The target is a DUF1877 family protein from Thiotrichales.

Target sequence: MSLGGDFYALSDQQLEDLLDGALGLAFLYNELDERPRECYSGAEQAWYELTQILGSAMSDYSEQTDAIPEMSQYTWANDVPRLAAELAQMDEADIESRYNSDEMETDLATLKGYIQAVVSFYQRAAQKGDAVLFRVT

Starting nanobody, numbered sequentially along the chain: QVQLQESGGGLVQPGGSLRLSCIASGRTSRIFVMGWFRQVPGKERTFVSGIFWLNGNAYYVNSVKGRFTISRDRAKNTVYLQMNSLKPEDTAVYYCAARDYRTGATYWGQGTQVTVSS

Modelled complex:
Amino acid sequence: MSLGGDFYALSDQQLEDLLDGALGLAFLYNELDERPRECYSGAEQAWYELTQILGSAMSDYSEQTDAIPEMSQYTWANDVPRLAAELAQMDEADIESRYNSDEMETDLATLKGYIQAVVSFYQRAAQKGDAVLFRVT
Amino acid sequence: QVQLQESGGGLVQPGGSLRLSCIASGRTSRIFVMGWFRQVPGKERTFVSGIFWLNGNAYYVNSVKGRFTISRDRAKNTVYLQMNSLKPEDTAVYYCAARDYRTGATYWGQGTQVTVSS
């Protein structure tokens, strides 16, 4: 029993369809012919610590999908290049200054690896003209 | 684990106001969202409002938007619910909840009664 955070690269239309219910979880789980272009799930239980280091760059929108609020964030395709550029500007000193060893259970070296994977994910999404959905499950 | 302690419930007339507080203790570094649920006897608990710990983004069920305001004080590990323009339909036991970002577990307080009656 654990929470994980997943990133999905998808079209604006697919994102709209998820938000209004025309697409369901089967789309996100690759159970349909129509699929997200890319998914990153590598951060596992470290998803929240990762978002704390990435900071406000990740916090454009939130979605409420059940009786207990879930943390879901999305960035429409036209905003993804801005976010990708902001994430790419974060260097190791920025990451180290945001790391809180008293509060975070995942070590810094492991978090740096997750951060690089997410930064690269956003760069690819920007290049492809995709939106990005971050979903905690 | 995480322990939650609520306060601030009571009896108020329609149109009145109350402020609920909930103090978290224990492994509070695990909390990524806190919120309030309410329960009318014979019915299931229902979501009222929540707030994300990192960025302070707040969420509300439609029936309370514009009347209730959730806030948090990270230094005190406390979440607040300011309830204005109270209606008889708001009468319920209000429960504080907090969610652990690694396990997904939800921790609950004991509840505080809110009664809105003329």

All structures and outcomes here are computed, so each shift in binding is a prediction rather than a measurement.

The first design makes three changes to the binder: serine 29 to tyrosine in CDR1, and phenylalanine 52 to lysine and asparagine 55 to glutamine in CDR2. The old contacts are unknown, since the starting nanobody cannot be placed reliably. Together the changes are predicted to strengthen binding, and this becomes the running best. Tyr29 rests against target Glu103 and Glu105, hydrogen-bonding to the latter. Lys52 hydrogen-bonds to target Gln64 and lies against Met71, while Gln55 finds no steady partner. Hydrogen-bond donors plausibly suit this acidic surface, but no single change can take the credit.

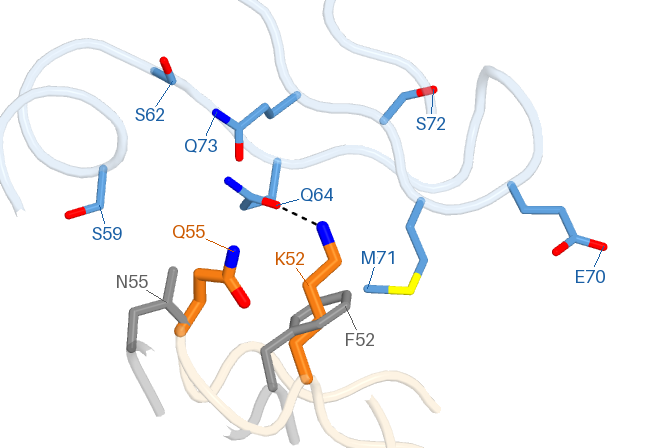
Phenylalanine 52 to lysine and asparagine 55 to glutamine near target Gln64 and Met71, with old side chains gray, new ones orange and target residues blue. These views use one predicted model apiece and draw its polar contacts as dashes; some don't hold up in repeat predictions, and the text doesn't count them.

Next, tyrosine 101 to leucine alters a CDR3 residue that lies against target Trp47, Tyr48 and Glu49, hydrogen-bonding to Glu49 and, through its backbone, to Trp47. Predicted binding is far weaker than for the running best. No dependable pose remains, perhaps because leucine offers neither a flat ring nor a hydroxyl.

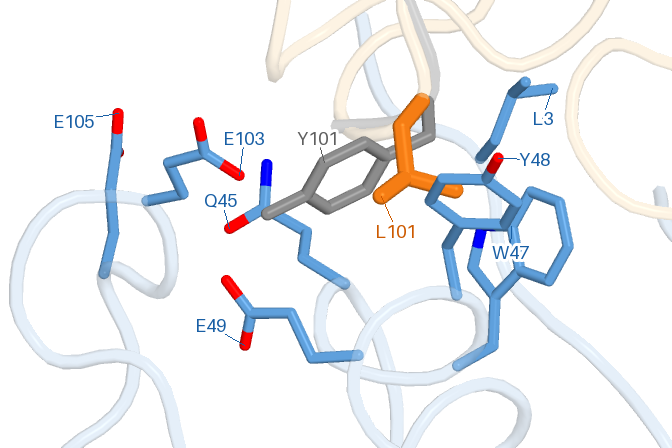
Tyrosine 101 to leucine, overlaid on the earlier pose, beside target Trp47, Tyr48 and Glu49.

Another design combines lysine 52 to tyrosine, tyrosine 101 to leucine and threonine 103 to phenylalanine. Lys52 meets target Gln64 and Met71, Tyr101 covers target Trp47 through Glu49, and Thr103 in CDR3 only grazes the target's first three residues. The set is predicted to weaken binding greatly, and the nanobody's placement becomes uncertain. Leu101 could account for that alone, so the other changes cannot be judged.

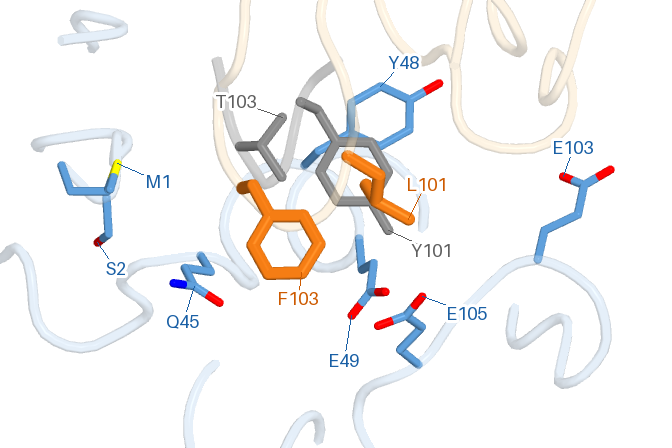
Tyrosine 101 to leucine and threonine 103 to phenylalanine, with target Met1, Ser2, Tyr48 and Glu49.

Arginine 102 to serine also falls in CDR3. The arginine forms salt bridges with target Glu49 and Glu105, lies along Gln45 and Glu105, and hydrogen-bonds to Thr106, while its backbone bonds to target Leu3 and Gln45. Modelled binding weakens sharply, with no reliable pose. Serine is probably too short to span this site.

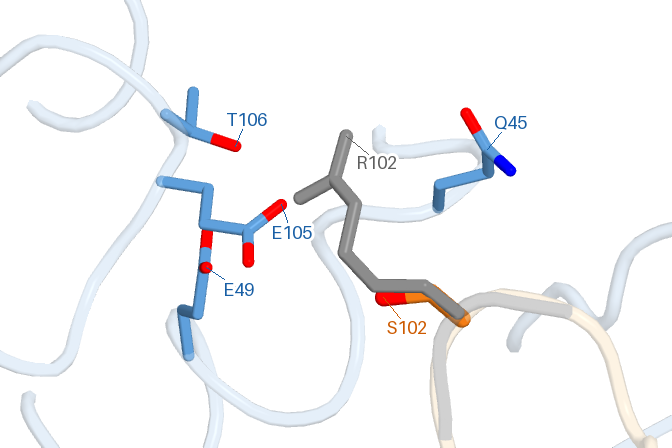
Arginine 102 to serine, overlaid on the earlier pose, among target Gln45, Glu49, Glu105 and Thr106.

In CDR1, phenylalanine 32 to isoleucine replaces a ring that sits among target Leu3, Trp47, Tyr48 and Met71. This is predicted to weaken binding severely, and the complex loses its defined arrangement. Both residues are hydrophobic, which suggests that this patch needs the ring's shape and reach as well.

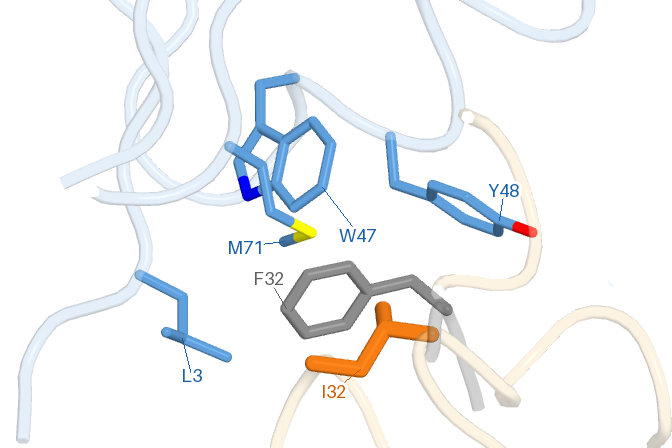
Phenylalanine 32 to isoleucine, with target Leu3, Trp47, Tyr48 and Met71.

Tyrosine 29 to serine, lysine 52 to arginine and aspartate 100 to leucine come together. Tyr29 touches target Glu103 and Glu105, Lys52 touches target Gln64 and Met71, and Asp100 in CDR3 brushes target Leu3. The design falls far below the running best in predicted binding and cannot be placed with confidence. Losing the Tyr29 contacts may contribute, although the three effects cannot be separated.

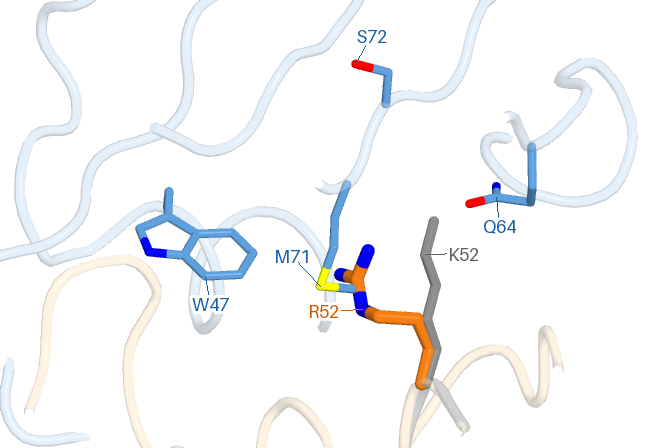
Lysine 52 to arginine, overlaid on the earlier pose, near target Trp47, Gln64, Met71 and Ser72.

The next design carries tyrosine 59 to isoleucine, arginine 99 to alanine and arginine 102 to threonine. Tyr59 in CDR2 leans on target Asp66, Arg99 in CDR3 pairs with target Glu70, and Arg102 bridges target Glu49 and Glu105. A large loss of binding is predicted, with no settled pose. Removing two long, positive side chains from an acidic surface is one possible cause.

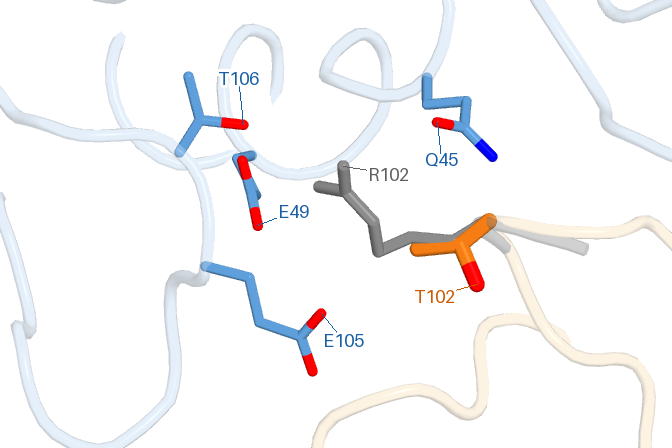
Arginine 102 to threonine, overlaid on the earlier pose, with target Gln45, Glu49 and Glu105.

Tyrosine 101 to phenylalanine keeps the ring that covers target Trp47 through Glu49 and removes the hydroxyl that bonds to Glu49. It is predicted to weaken binding greatly, leaving the pose unresolved. Taken with the leucine result, this points to the hydroxyl's hydrogen bond as an important anchor.

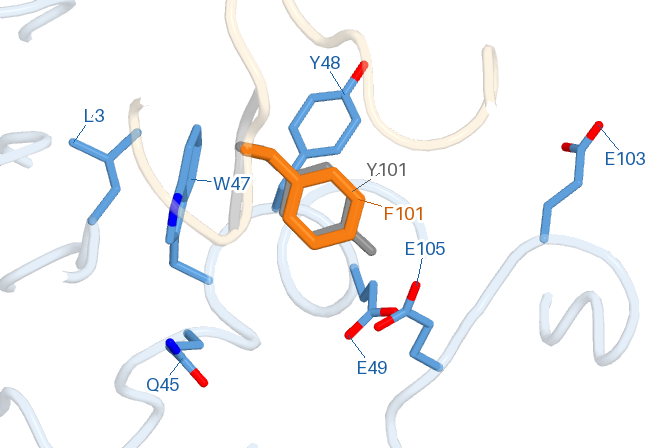
Tyrosine 101 to phenylalanine, beside target Trp47, Tyr48 and Glu49.

Valine 33 to serine, leucine 54 to arginine and arginine 102 to lysine alter one residue in each CDR. Val33 touches target Met71, Leu54 touches target Tyr48, and Arg102 reaches target Gln45, Glu49, Glu105 and Thr106. Computed binding is much weaker, and no trustworthy pose emerges. Two hydrophobic contacts turn polar, and lysine keeps arginine's charge without its broad, flat tip; any of these could matter.

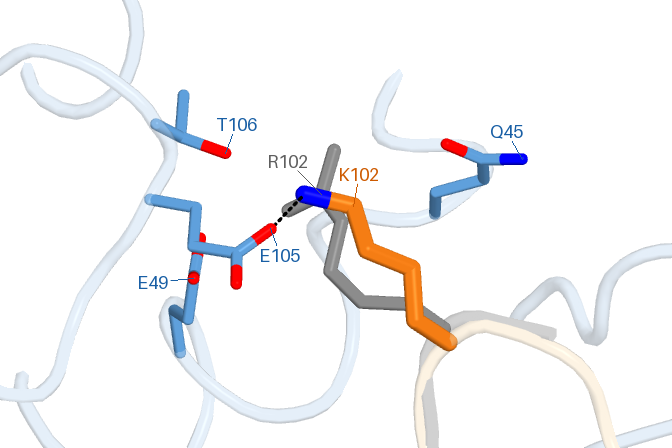
Arginine 102 to lysine, among target Gln45, Glu49, Glu105 and Thr106.

Lysine 52 to valine is tried with tyrosine 101 to histidine and glycine 104 to leucine. Lys52 and Tyr101 hydrogen-bond to target Gln64 and Glu49 respectively, while Gly104 in CDR3 skims target Leu3. The combination is predicted to weaken binding by a wide margin, and its placement is unclear. Valine cannot make lysine's hydrogen bond and histidine is shorter than tyrosine, but neither effect is isolated.

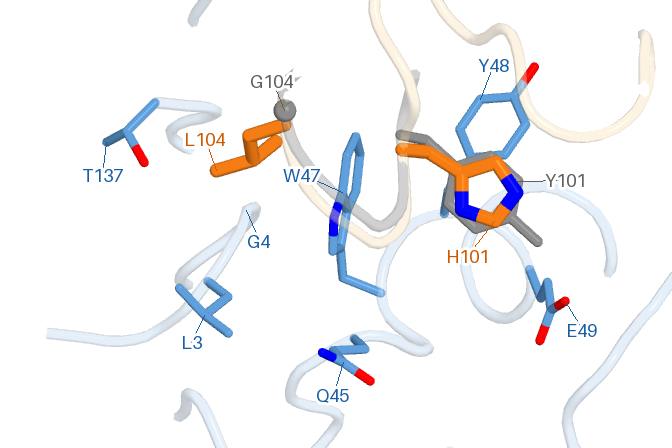
Tyrosine 101 to histidine and glycine 104 to leucine, with target Leu3, Trp47, Tyr48 and Glu49.

Asparagine 57 to histidine changes a CDR2 residue resting on target Gln64. Predicted binding strengthens, and His57 joins the running best. The histidine keeps the same partner, and binder Gln55 now touches it too. A ring may give the target glutamine a broader surface to lie against.

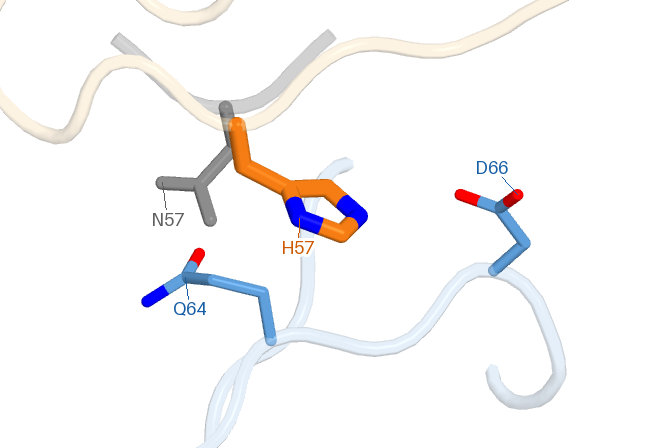
Asparagine 57 to histidine, near target Gln64 and Asp66.

On that background, arginine 102 to tryptophan replaces the side chain that forms salt bridges with target Glu49 and Glu105 and hydrogen bonds with Gln45 and Thr106. The change is predicted to strengthen binding and is carried forward. Trp102 still lies against target Gln45 and Glu105 and keeps the backbone bond to Gln45, but the salt bridges and other hydrogen bonds disappear. Binder Val33 picks up contact with target Met71, while binder Tyr29 stops packing against target Glu105. Charge therefore seems dispensable here. A large, flat group may matter more, which would also fit the designs containing serine, threonine and lysine.

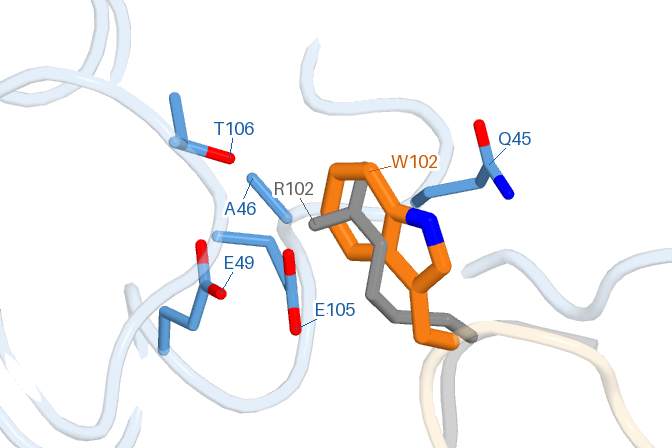
Arginine 102 to tryptophan, with target Gln45, Glu49 and Glu105.

Phenylalanine 32 to isoleucine is now tried on this running best, where the ring still meets target Leu3, Trp47, Tyr48 and Met71. Binding is again predicted to be far weaker. This time the contacts can be read: Ile32 keeps three partners but loses target Leu3, and binder Lys52 loses a hydrogen bond to the backbone of target Ser72. The smaller, branched side chain probably underfills the patch.

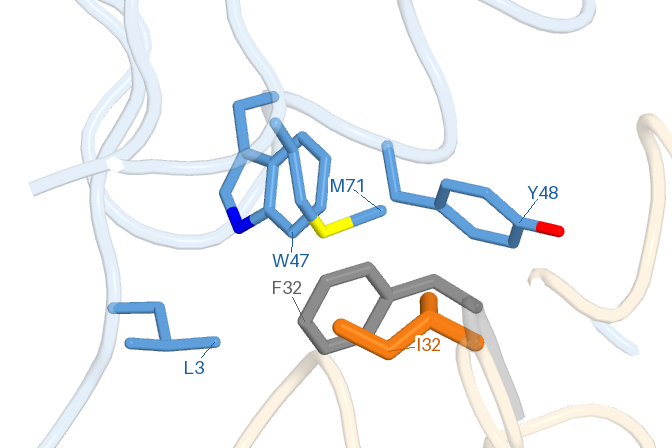
Phenylalanine 32 to isoleucine, among target Leu3, Trp47, Tyr48 and Met71.

Histidine 57 to tyrosine exchanges the ring lying on target Gln64. The prediction is stronger binding, making this the running best. Tyr57 covers target Gln64 and Thr65 and hydrogen-bonds to Asp66, and binder Lys52 gains a bond to the backbone of target Thr65. The longer side chain likely brings a donor within reach of the aspartate.

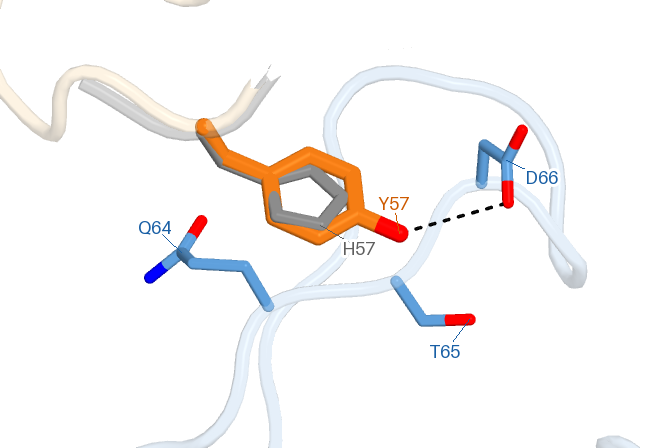
Histidine 57 to tyrosine, beside target Gln64, Thr65 and Asp66.

Tyrosine 59 to phenylalanine removes the hydroxyl from a ring leaning on target Asp66. Predicted binding is essentially unchanged, so the running best keeps Tyr59. Phe59 retains that contact and adds target Met71. Unlike the hydroxyl of Tyr101, this one makes no hydrogen bond to the target, which may explain why it can be spared.

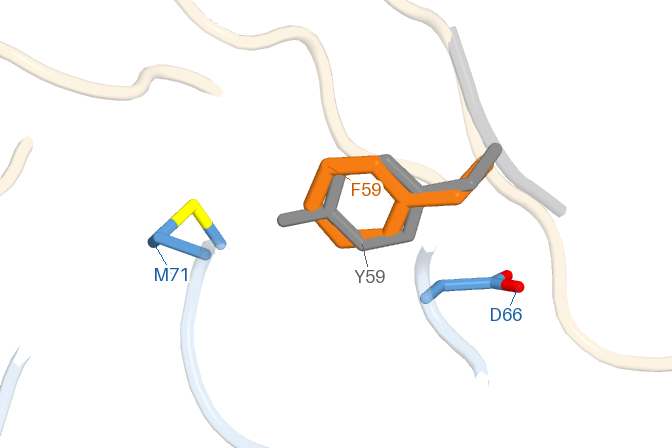
Tyrosine 59 to phenylalanine, near target Asp66 and Met71.

The overall best design carries Tyr29, Lys52, Gln55, Tyr57 and Trp102. It has a confidently modelled interface and is predicted to bind far more strongly than the starting nanobody.

Final sequence: QVQLQESGGGLVQPGGSLRLSCIASGRTYRIFVMGWFRQVPGKERTFVSGIKWLQGYAYYVNSVKGRFTISRDRAKNTVYLQMNSLKPEDTAVYYCAARDYWTGATYWGQGTQVTVSS

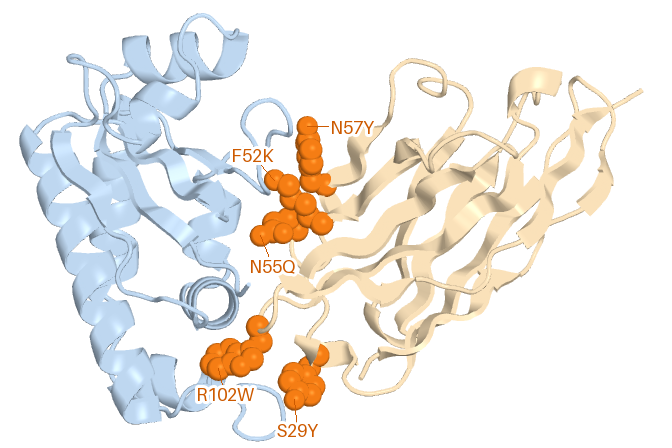
The final complex, with the target pale blue, the binder pale orange and side chains that differ from the start as orange spheres.

Against this target, the predictions favor a binder built around aromatic side chains. They prefer phenylalanine at position 32 to fill the patch of target Leu3, Trp47, Tyr48 and Met71, and tyrosine at 101 to hydrogen-bond to target Glu49. Position 102 appears to need a large, flat group against target Gln45 and Glu105, with tryptophan ahead of arginine. Along the target loop from Gln64 to Asp66, tyrosine is favored at binder position 57, while tyrosine or phenylalanine serves at 59.

Around this core, binder Tyr29, Arg30 and Arg99 meet target glutamates, binder Lys52 donates hydrogen bonds to target Gln64, Thr65 and Ser72, and binder Val33 and Leu54 add hydrophobic contact, though none of these is tested alone. The predictions argue against shrinking positions 32 or 102 and against removing the hydroxyl at 101, even where the substitution looks conservative.